# Binding a strand edge on a DUF4367 protein

An arginine sits on an exposed β-strand of our target, a DUF4367 domain-containing protein from Bacillales, offering a partner both a long stem to pack against and a positive charge. Our binder is a 70-residue miniprotein. Every structure and effect described here comes from computer prediction, not from measurement.

Target sequence: MEMKSEKGEVLAILNINSCQEEHDLDSVIQSLEPGMGKGIYMAEEKKITQQTNYEAVKWLKGLDELKAQLPLWEPVFPGNAEIMDIHAYYGFDNLTQEEIDEMSAESEATGKNVVRDLKPNDTLIGLNMIFRKGETRFEFRIFGTTKSRVHVSDIEQHTIDNLMIRANEAVYIGDSDKQQLIWAELGPKLGKALQYEILAEHSSREYLISIAESLQG

Starting binder: STVFIYIAPAPDPETGELVIKMAPILLGDGDSELNIKIRELLEALDNATPEEFVKIVDNLDLDEYPNVTV

Backbone model:
């Protein structure tokens, strides 16, 4: 599952139109392991692009490892449920102008595309957590976002329901196997949203709603 | 068919206060005239700033785009 960038960088990746060098860009995208980012100077276009894979960046033992970051978000979490896993996703530093100039010069000297690793930073962009409540487990996700897109394919087998969660518009999407609930709340700072997702298998719309209504700040 | 759910904080056009805008958009299979228009809408929303996103969504002609639930 792909985590969306607040700055639209993931969407730019999806919209890159290429020339004869399309295979080289595709090879870079296919080589992106979780938690990697790469900058690519495209020799023919004389343009740079950045590609990232935000999946599974860091596993944490507890939320106390995020004490510096979480107060800026003021997120809410499920009550009366045990945390089983915490995955934190962090952003990437952009290429500096110096790095871009070096890549451009190398590309002009060789006639080839030039690739550089992007450096991860300590800006938290998302959390993916696994909770246990009794005999059931559910996934709980929080993303900081300015604009995002979520998609679900093959929806003919799904129930899609619009509803209200914590005074916010929400969408439920479920079939016999998987159920998910998606909504967002304004964060503590102007101009930012916290996007929440609850996912479970072999569960129900009503169960996910009960989790969402149990959230504590 | 695929549902795309766009989410952004954006100013309310009447009050100016930030609210969350959520726009679920259905795209059917194939290359019907409607599906082509929906793909163009998706591209516009993908490229939009949060302010542009609100303007696009609030000004949609739902007779022309019946697959949008706003």
């Amino acid at each position: 599952m792909e985590m969306k960038s607040e700055k639209g960088e993931v969407l730019a990746i999806l919209n890159i139109n290429s020339c004869q060098e399309e295979h080289d860009l595709d090879s870079v995208i296919q080589s992106l392991e979780p938690g990697m980012g790469k900058g690519i100077y495209m020799a023919e276009e004389k343009k740079i692009t950045q590609q990232t894979n935000y999946e599974a960046v860091k596993w944490l033992k507890g939320l106390d490892e995020l004490k510096a970051q979480l107060p800026l978000w003021e997120p809410v979490f499920p009550g009366n449920a045990e945390i089983m896993d915490i995955h934190a996703y962090y952003g990437f530093d952009n290429l500096t102008q110096e790095e871009i100039d070096e890549m451009s010069a190398e590309s002009e000297a060789t006639g080839k595309n030039v690739v550089r690793d992007l450096k991860p930073n300590d800006t938290l962009i998302g959390l993916n957590m696994i909770f246990r409540k009794g005999e059931t487990r559910f996934e709980f996700r929080i993303f900081g976002t300015t604009k995002s897109r979520v998609h679900v394919s093959d929806i003919e087998q799904h129930t899609i329901d619009n509803l209200m969660i914590r005074a916010n518009e929400a969408v439920y999407i479920g079939d016999s196997d998987k159920q998910q609930l998606i909504w967002a709340e304004l964060g503590p700072k102007l101009g930012k949203a916290l996007q929440y997702e609850i996912l479970a298998e072999h569960s129900s719309r009503e169960y996910l709603i009960s989790i969402a209504e149990s959230l504590q700040g | 068919s695929t549902v795309f759910i766009y989410i952004a904080p954006a100013p309310d056009p009447e009050t100016g206060e930030l609210v969350i805008k959520m726009a679920p958009i259905l795209l059917g299979d194939g290359d019907s005239e409607l599906n082509i228009k929906i793909r163009e809408l998706l591209e516009a929303l993908d490229n939009a700033t949060p302010e542009e996103f609100v303007k696009i969504v609030d000004n949609l002609d739902l007779d022309e785009y019946p697959n949008v639930t706003v």

The binder's first strand pairs with the target's Ser148, Val150 and Val152 through backbone hydrogen bonds. Its second strand lies against the target around Glu169 and Ala184, and its Asp46 forms a salt bridge with that arginine, Arg149. Mutations are always in the binder, and each mutant is built on, and compared with, the best design so far.

## The second strand and the N-terminus

I20Y with M22R is predicted to weaken binding sharply. Binder Ile20 originally packs against target Ala184, Glu185 and Leu186, and binder Met22 against Glu169, Ala170, Val171 and Trp183. The mutant has no reliable docked structure. Bulk or charge may disrupt this packing, but we cannot separate the two mutations.

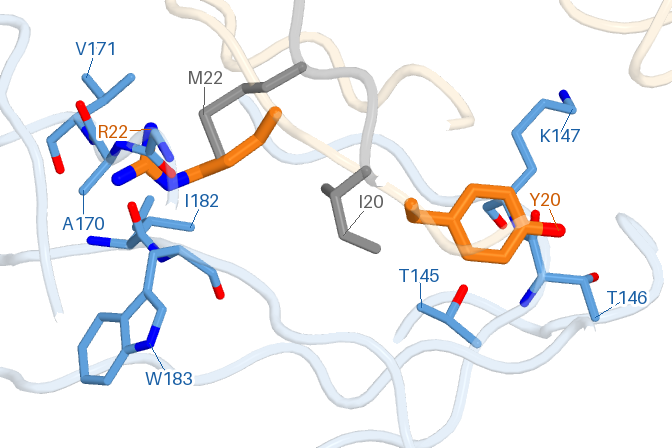
I20Y and M22R laid onto the earlier pose near target Glu169, Val171 and Trp183, with old side chains gray, new ones orange and target residues blue. These views use one predicted model apiece and draw its polar contacts as dashes; a bond that most other predictions lack is treated as absent in the text.

S1V with D46G comes out far behind in the prediction, also without a dependable pose. Valine lacks the hydroxyl that binder Ser1 offers target Glu156, and glycine cannot replace Asp46's salt bridge to target Arg149. Either loss could matter.

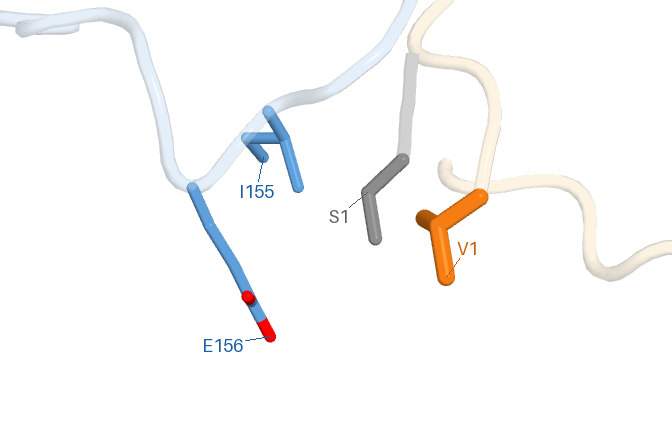
S1V beside target Ile155 and Glu156.

M22Y leaves predicted binding about the same, so we keep methionine. Tyrosine retains target Glu169 and Ala170 but gives up Val171 and Trp183, suggesting that those last contacts are dispensable.

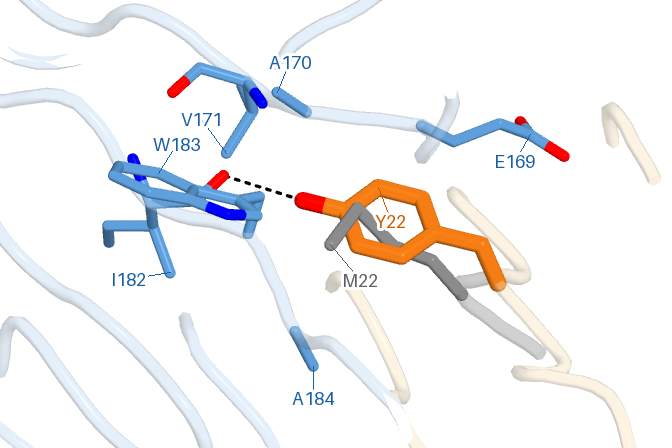
M22Y near target Glu169, Ala170, Val171 and Trp183.

L18V with M22Q is predicted to destabilize the complex. Binder residue 18 still touches target Leu186, while glutamine at 22 keeps only Glu169. Reduced nonpolar packing is a plausible cause, though either mutation may contribute.

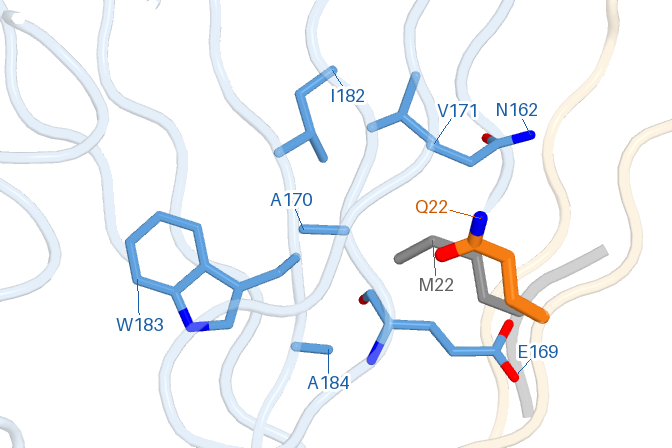
M22Q near target Glu169, Ala170 and Val171.

P24R is predicted to boost binding and becomes the best design so far. Proline only grazes target Asn162 and Val171. Arginine packs against Val171 and forms a salt bridge with Glu169, so the gain probably reflects both reach and complementary charge.

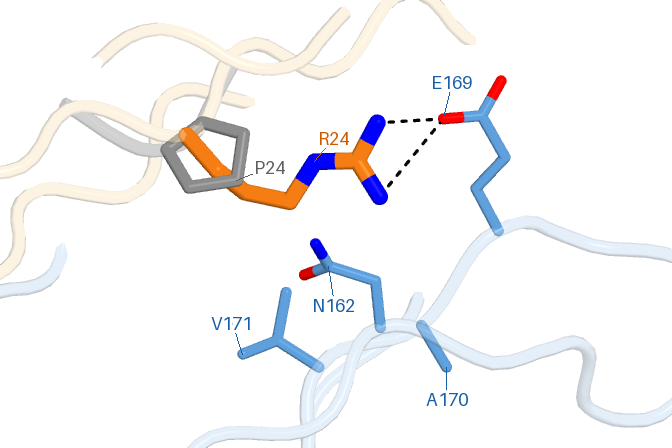
P24R among target Asn162, Glu169 and Val171.

With S1K, predicted binding hardly moves, and serine stays. Lysine loses the side-chain hydrogen bond to target Glu156 but preserves the backbone bonds to Asp154, Ile155 and Glu156. The main chain seems to do most of the work here.

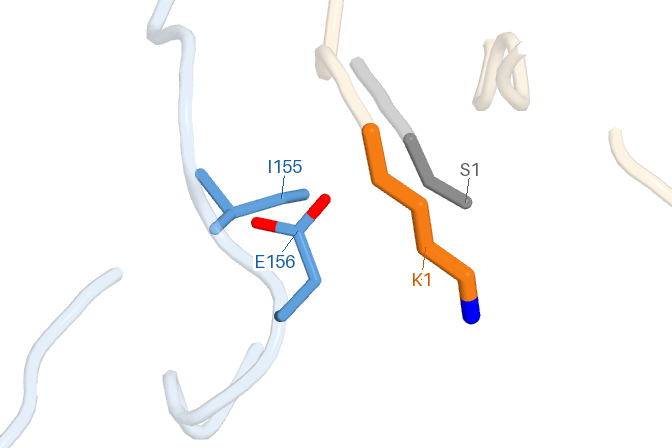
S1K beside target Ile155 and Glu156.

## The paired strand and its neighbours

I7H is predicted to diminish binding severely. Binder Ile7 makes a backbone bond with target Ser148 and packs against Gln195; with histidine, no trustworthy pose emerges. A polar ring may fit poorly where a branched, strand-favoring hydrocarbon sits.

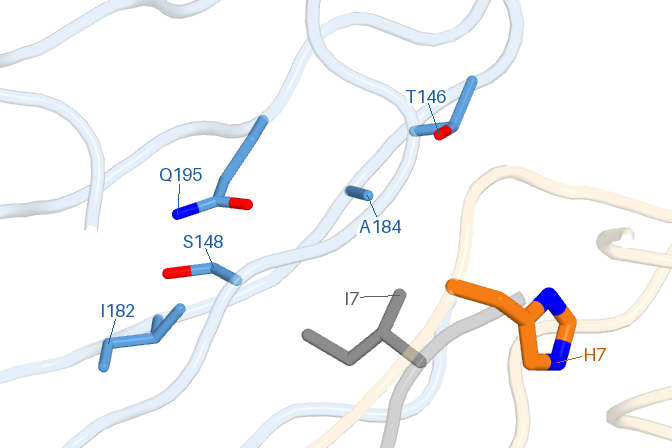
I7H near target Ser148, Ile182, Ala184 and Gln195.

V19Y makes no real difference to predicted binding and is not kept. Valine and tyrosine both merely brush target Leu186, so the added ring appears to find little to engage.

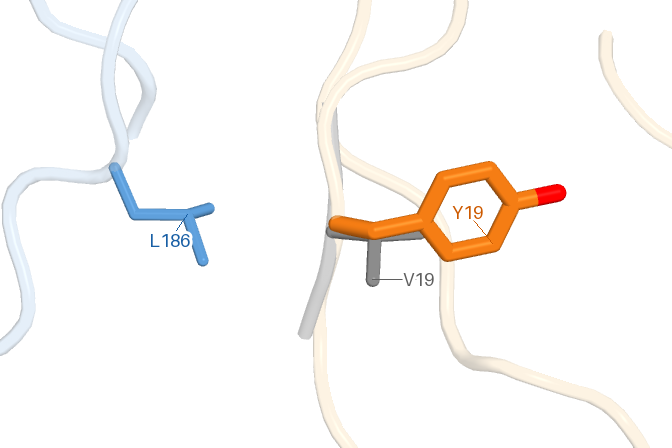
V19Y beside target Leu186.

R24N comes out behind in the prediction. Asparagine hydrogen-bonds to target Asn162 but gives up the Glu169 salt bridge and Val171 packing. A short, neutral side chain is apparently a poor trade for a long cation.

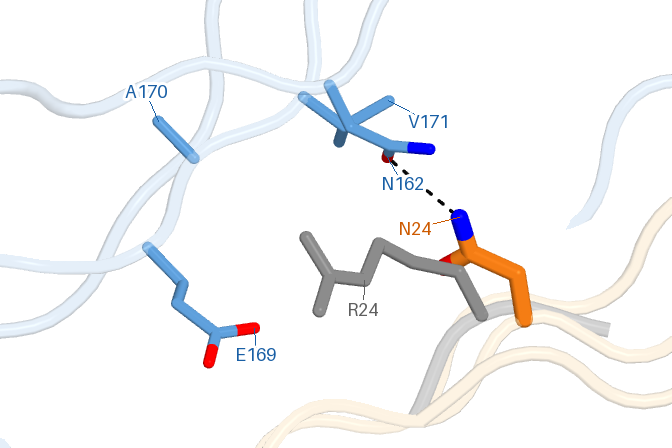
R24N near target Asn162, Glu169 and Val171.

I5Y is predicted to strengthen binding, and we carry it forward alongside Arg24. Tyrosine preserves isoleucine's backbone pairing with target Val150 and its packing against Val171, then adds a hydrogen bond to Asn162. A nonpolar ring with a polar tip seems well matched to this mixed surface.

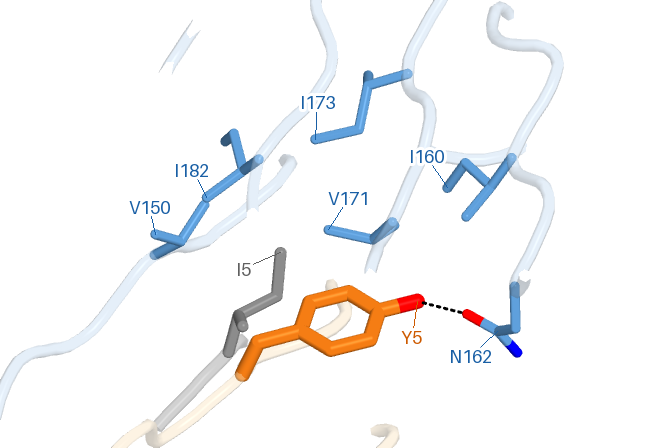
I5Y among target Val150, Asn162 and Val171.

## The surfaces around target Ala184 and Glu169

I20V has essentially no effect on predicted binding, so isoleucine remains. Valine still packs against target Ala184, Glu185 and Leu186. Binder Ala8 and Pro9 shed some contacts at no evident cost.

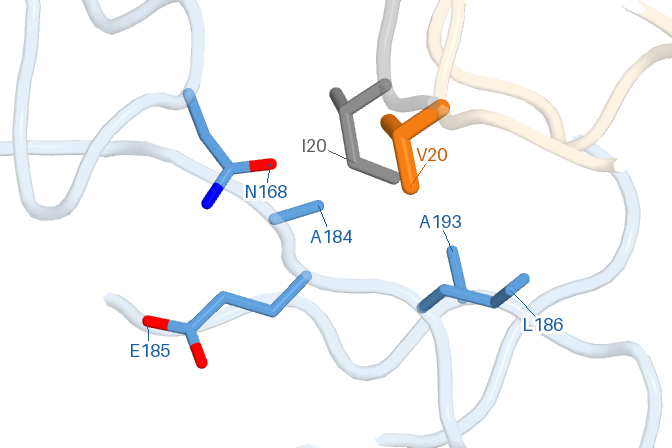
I20V against target Ala184, Glu185 and Leu186.

For I20T with M22V, the prediction is a greatly destabilized complex. Threonine makes only glancing contact with Ile20's partners, valine at 22 loses target Ala170, and binder Pro9 slips off target Thr146 and Lys192. Since the similarly shaped valine is tolerated at 20, threonine's polarity is a suspect, but so is the shortened residue 22.

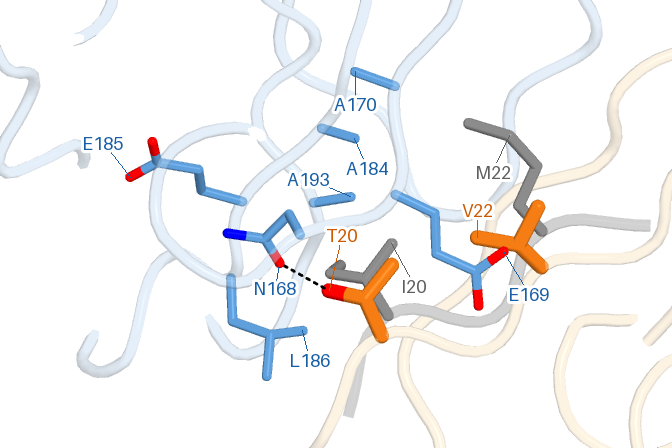
I20T and M22V near target Glu169, Ala170, Ala184 and Leu186.

R24G is predicted to weaken binding. In the best design so far, arginine bridges to target Glu169 and both packs against and hydrogen-bonds to Asn162. Glycine makes no lasting contact, again suggesting that this position benefits from reach and charge.

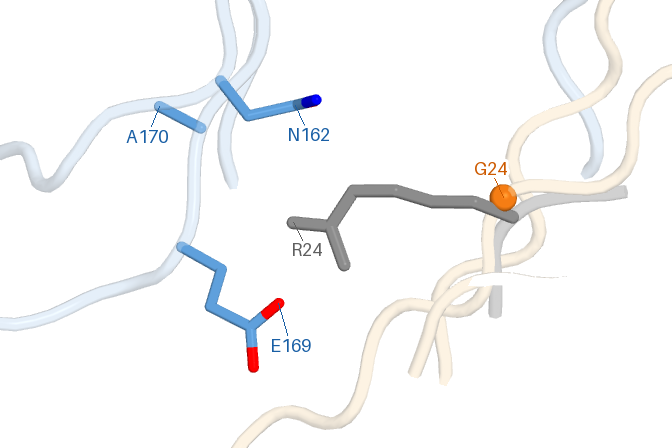
R24G near target Asn162 and Glu169.

## The face along target Arg149 and His151

The pair Y6F and M22N is predicted to diminish binding. Phenylalanine still packs against target Arg149, while asparagine keeps Glu169 and loses Ala170. This echoes the other small or polar replacements at 22, but the missing tyrosine hydroxyl could also be responsible.

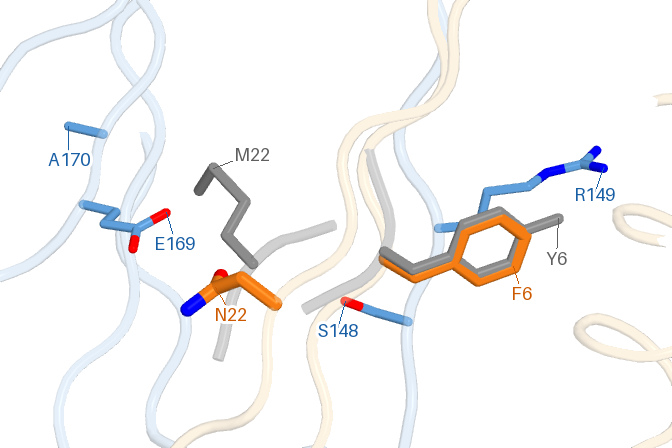
Y6F and M22N near target Arg149, Glu169 and Ala170.

T2D with A44E comes out ahead in the prediction, and both mutations are kept. Aspartate retains threonine's packing against target His151 and Ser153 and adds hydrogen bonds to His151 and the backbone of Asp154, despite the nearby like charge on Asp154. Binder residue 44 has no persistent target contact before or after. The contacts point to Asp2, but neither mutation is tested alone.

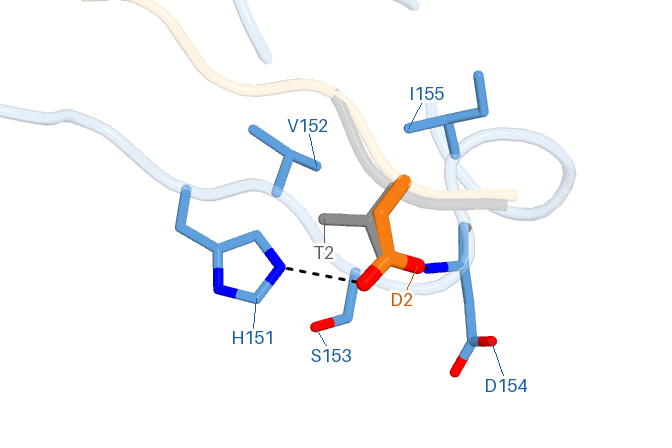
T2D beside target His151, Ser153 and Asp154.

Y6L is predicted to destabilize the complex. Leucine still touches target Arg149, but binder Asp46 stops packing against that arginine and binder Pro9 leaves target Thr146; a new backbone bond from binder Leu42 to Arg149 does not make up for it. Tyrosine's flat, hydroxyl-bearing ring may hold the arginine in a more favorable position.

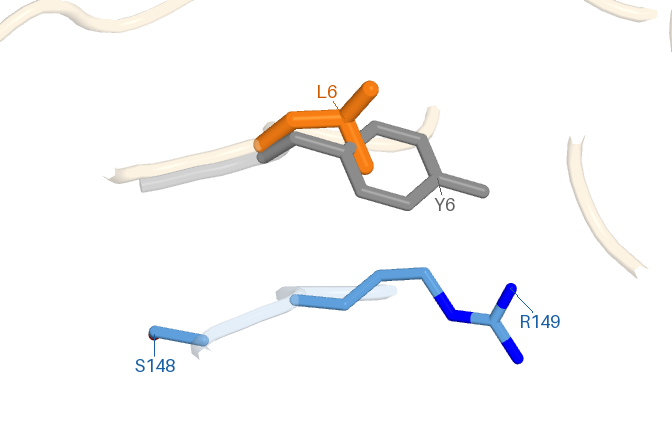
Y6L beside target Ser148 and Arg149.

## The whole interface

The best design overall carries T2D, I5Y, P24R and A44E. It comes out far ahead of the start in the prediction, with a confidently modelled interface.

Final binder: SDVFYYIAPAPDPETGELVIKMARILLGDGDSELNIKIRELLEELDNATPEEFVKIVDNLDLDEYPNVTV

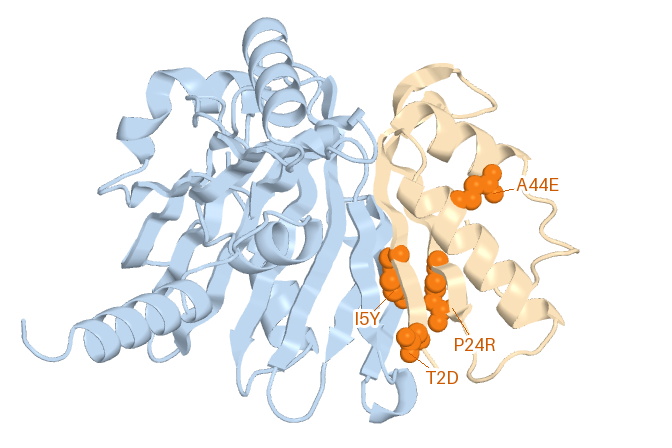
The final complex, with the target pale blue, the binder pale orange and side chains that differ from the start as orange spheres.

The predictions favor a binder that pairs its backbone with target Ser148, Val150 and Val152 through positions 7, 5 and 3. Along that strand, they favor isoleucine over histidine at 7, tyrosine at 5 to reach target Asn162, and tyrosine over leucine at 6 against target Arg149, which also pairs with binder Asp46. A hydrogen-bond acceptor at 2, facing target His151, probably helps.

On the second strand, the predictions favor isoleucine or valine at 20 against target Ala184 to Leu186, and methionine or tyrosine at 22 over target Glu169 and Ala170. Arginine is preferred to proline, asparagine or glycine at 24, although its Glu169 salt bridge, seen in earlier designs, is not among the final model's contacts. Positions 1 and 19 tolerate the lysine and tyrosine tried there. Tyrosine or threonine at 20, small, polar or charged residues at 22, and glycine at 46 are best avoided, with the caution that each appears only alongside a second mutation.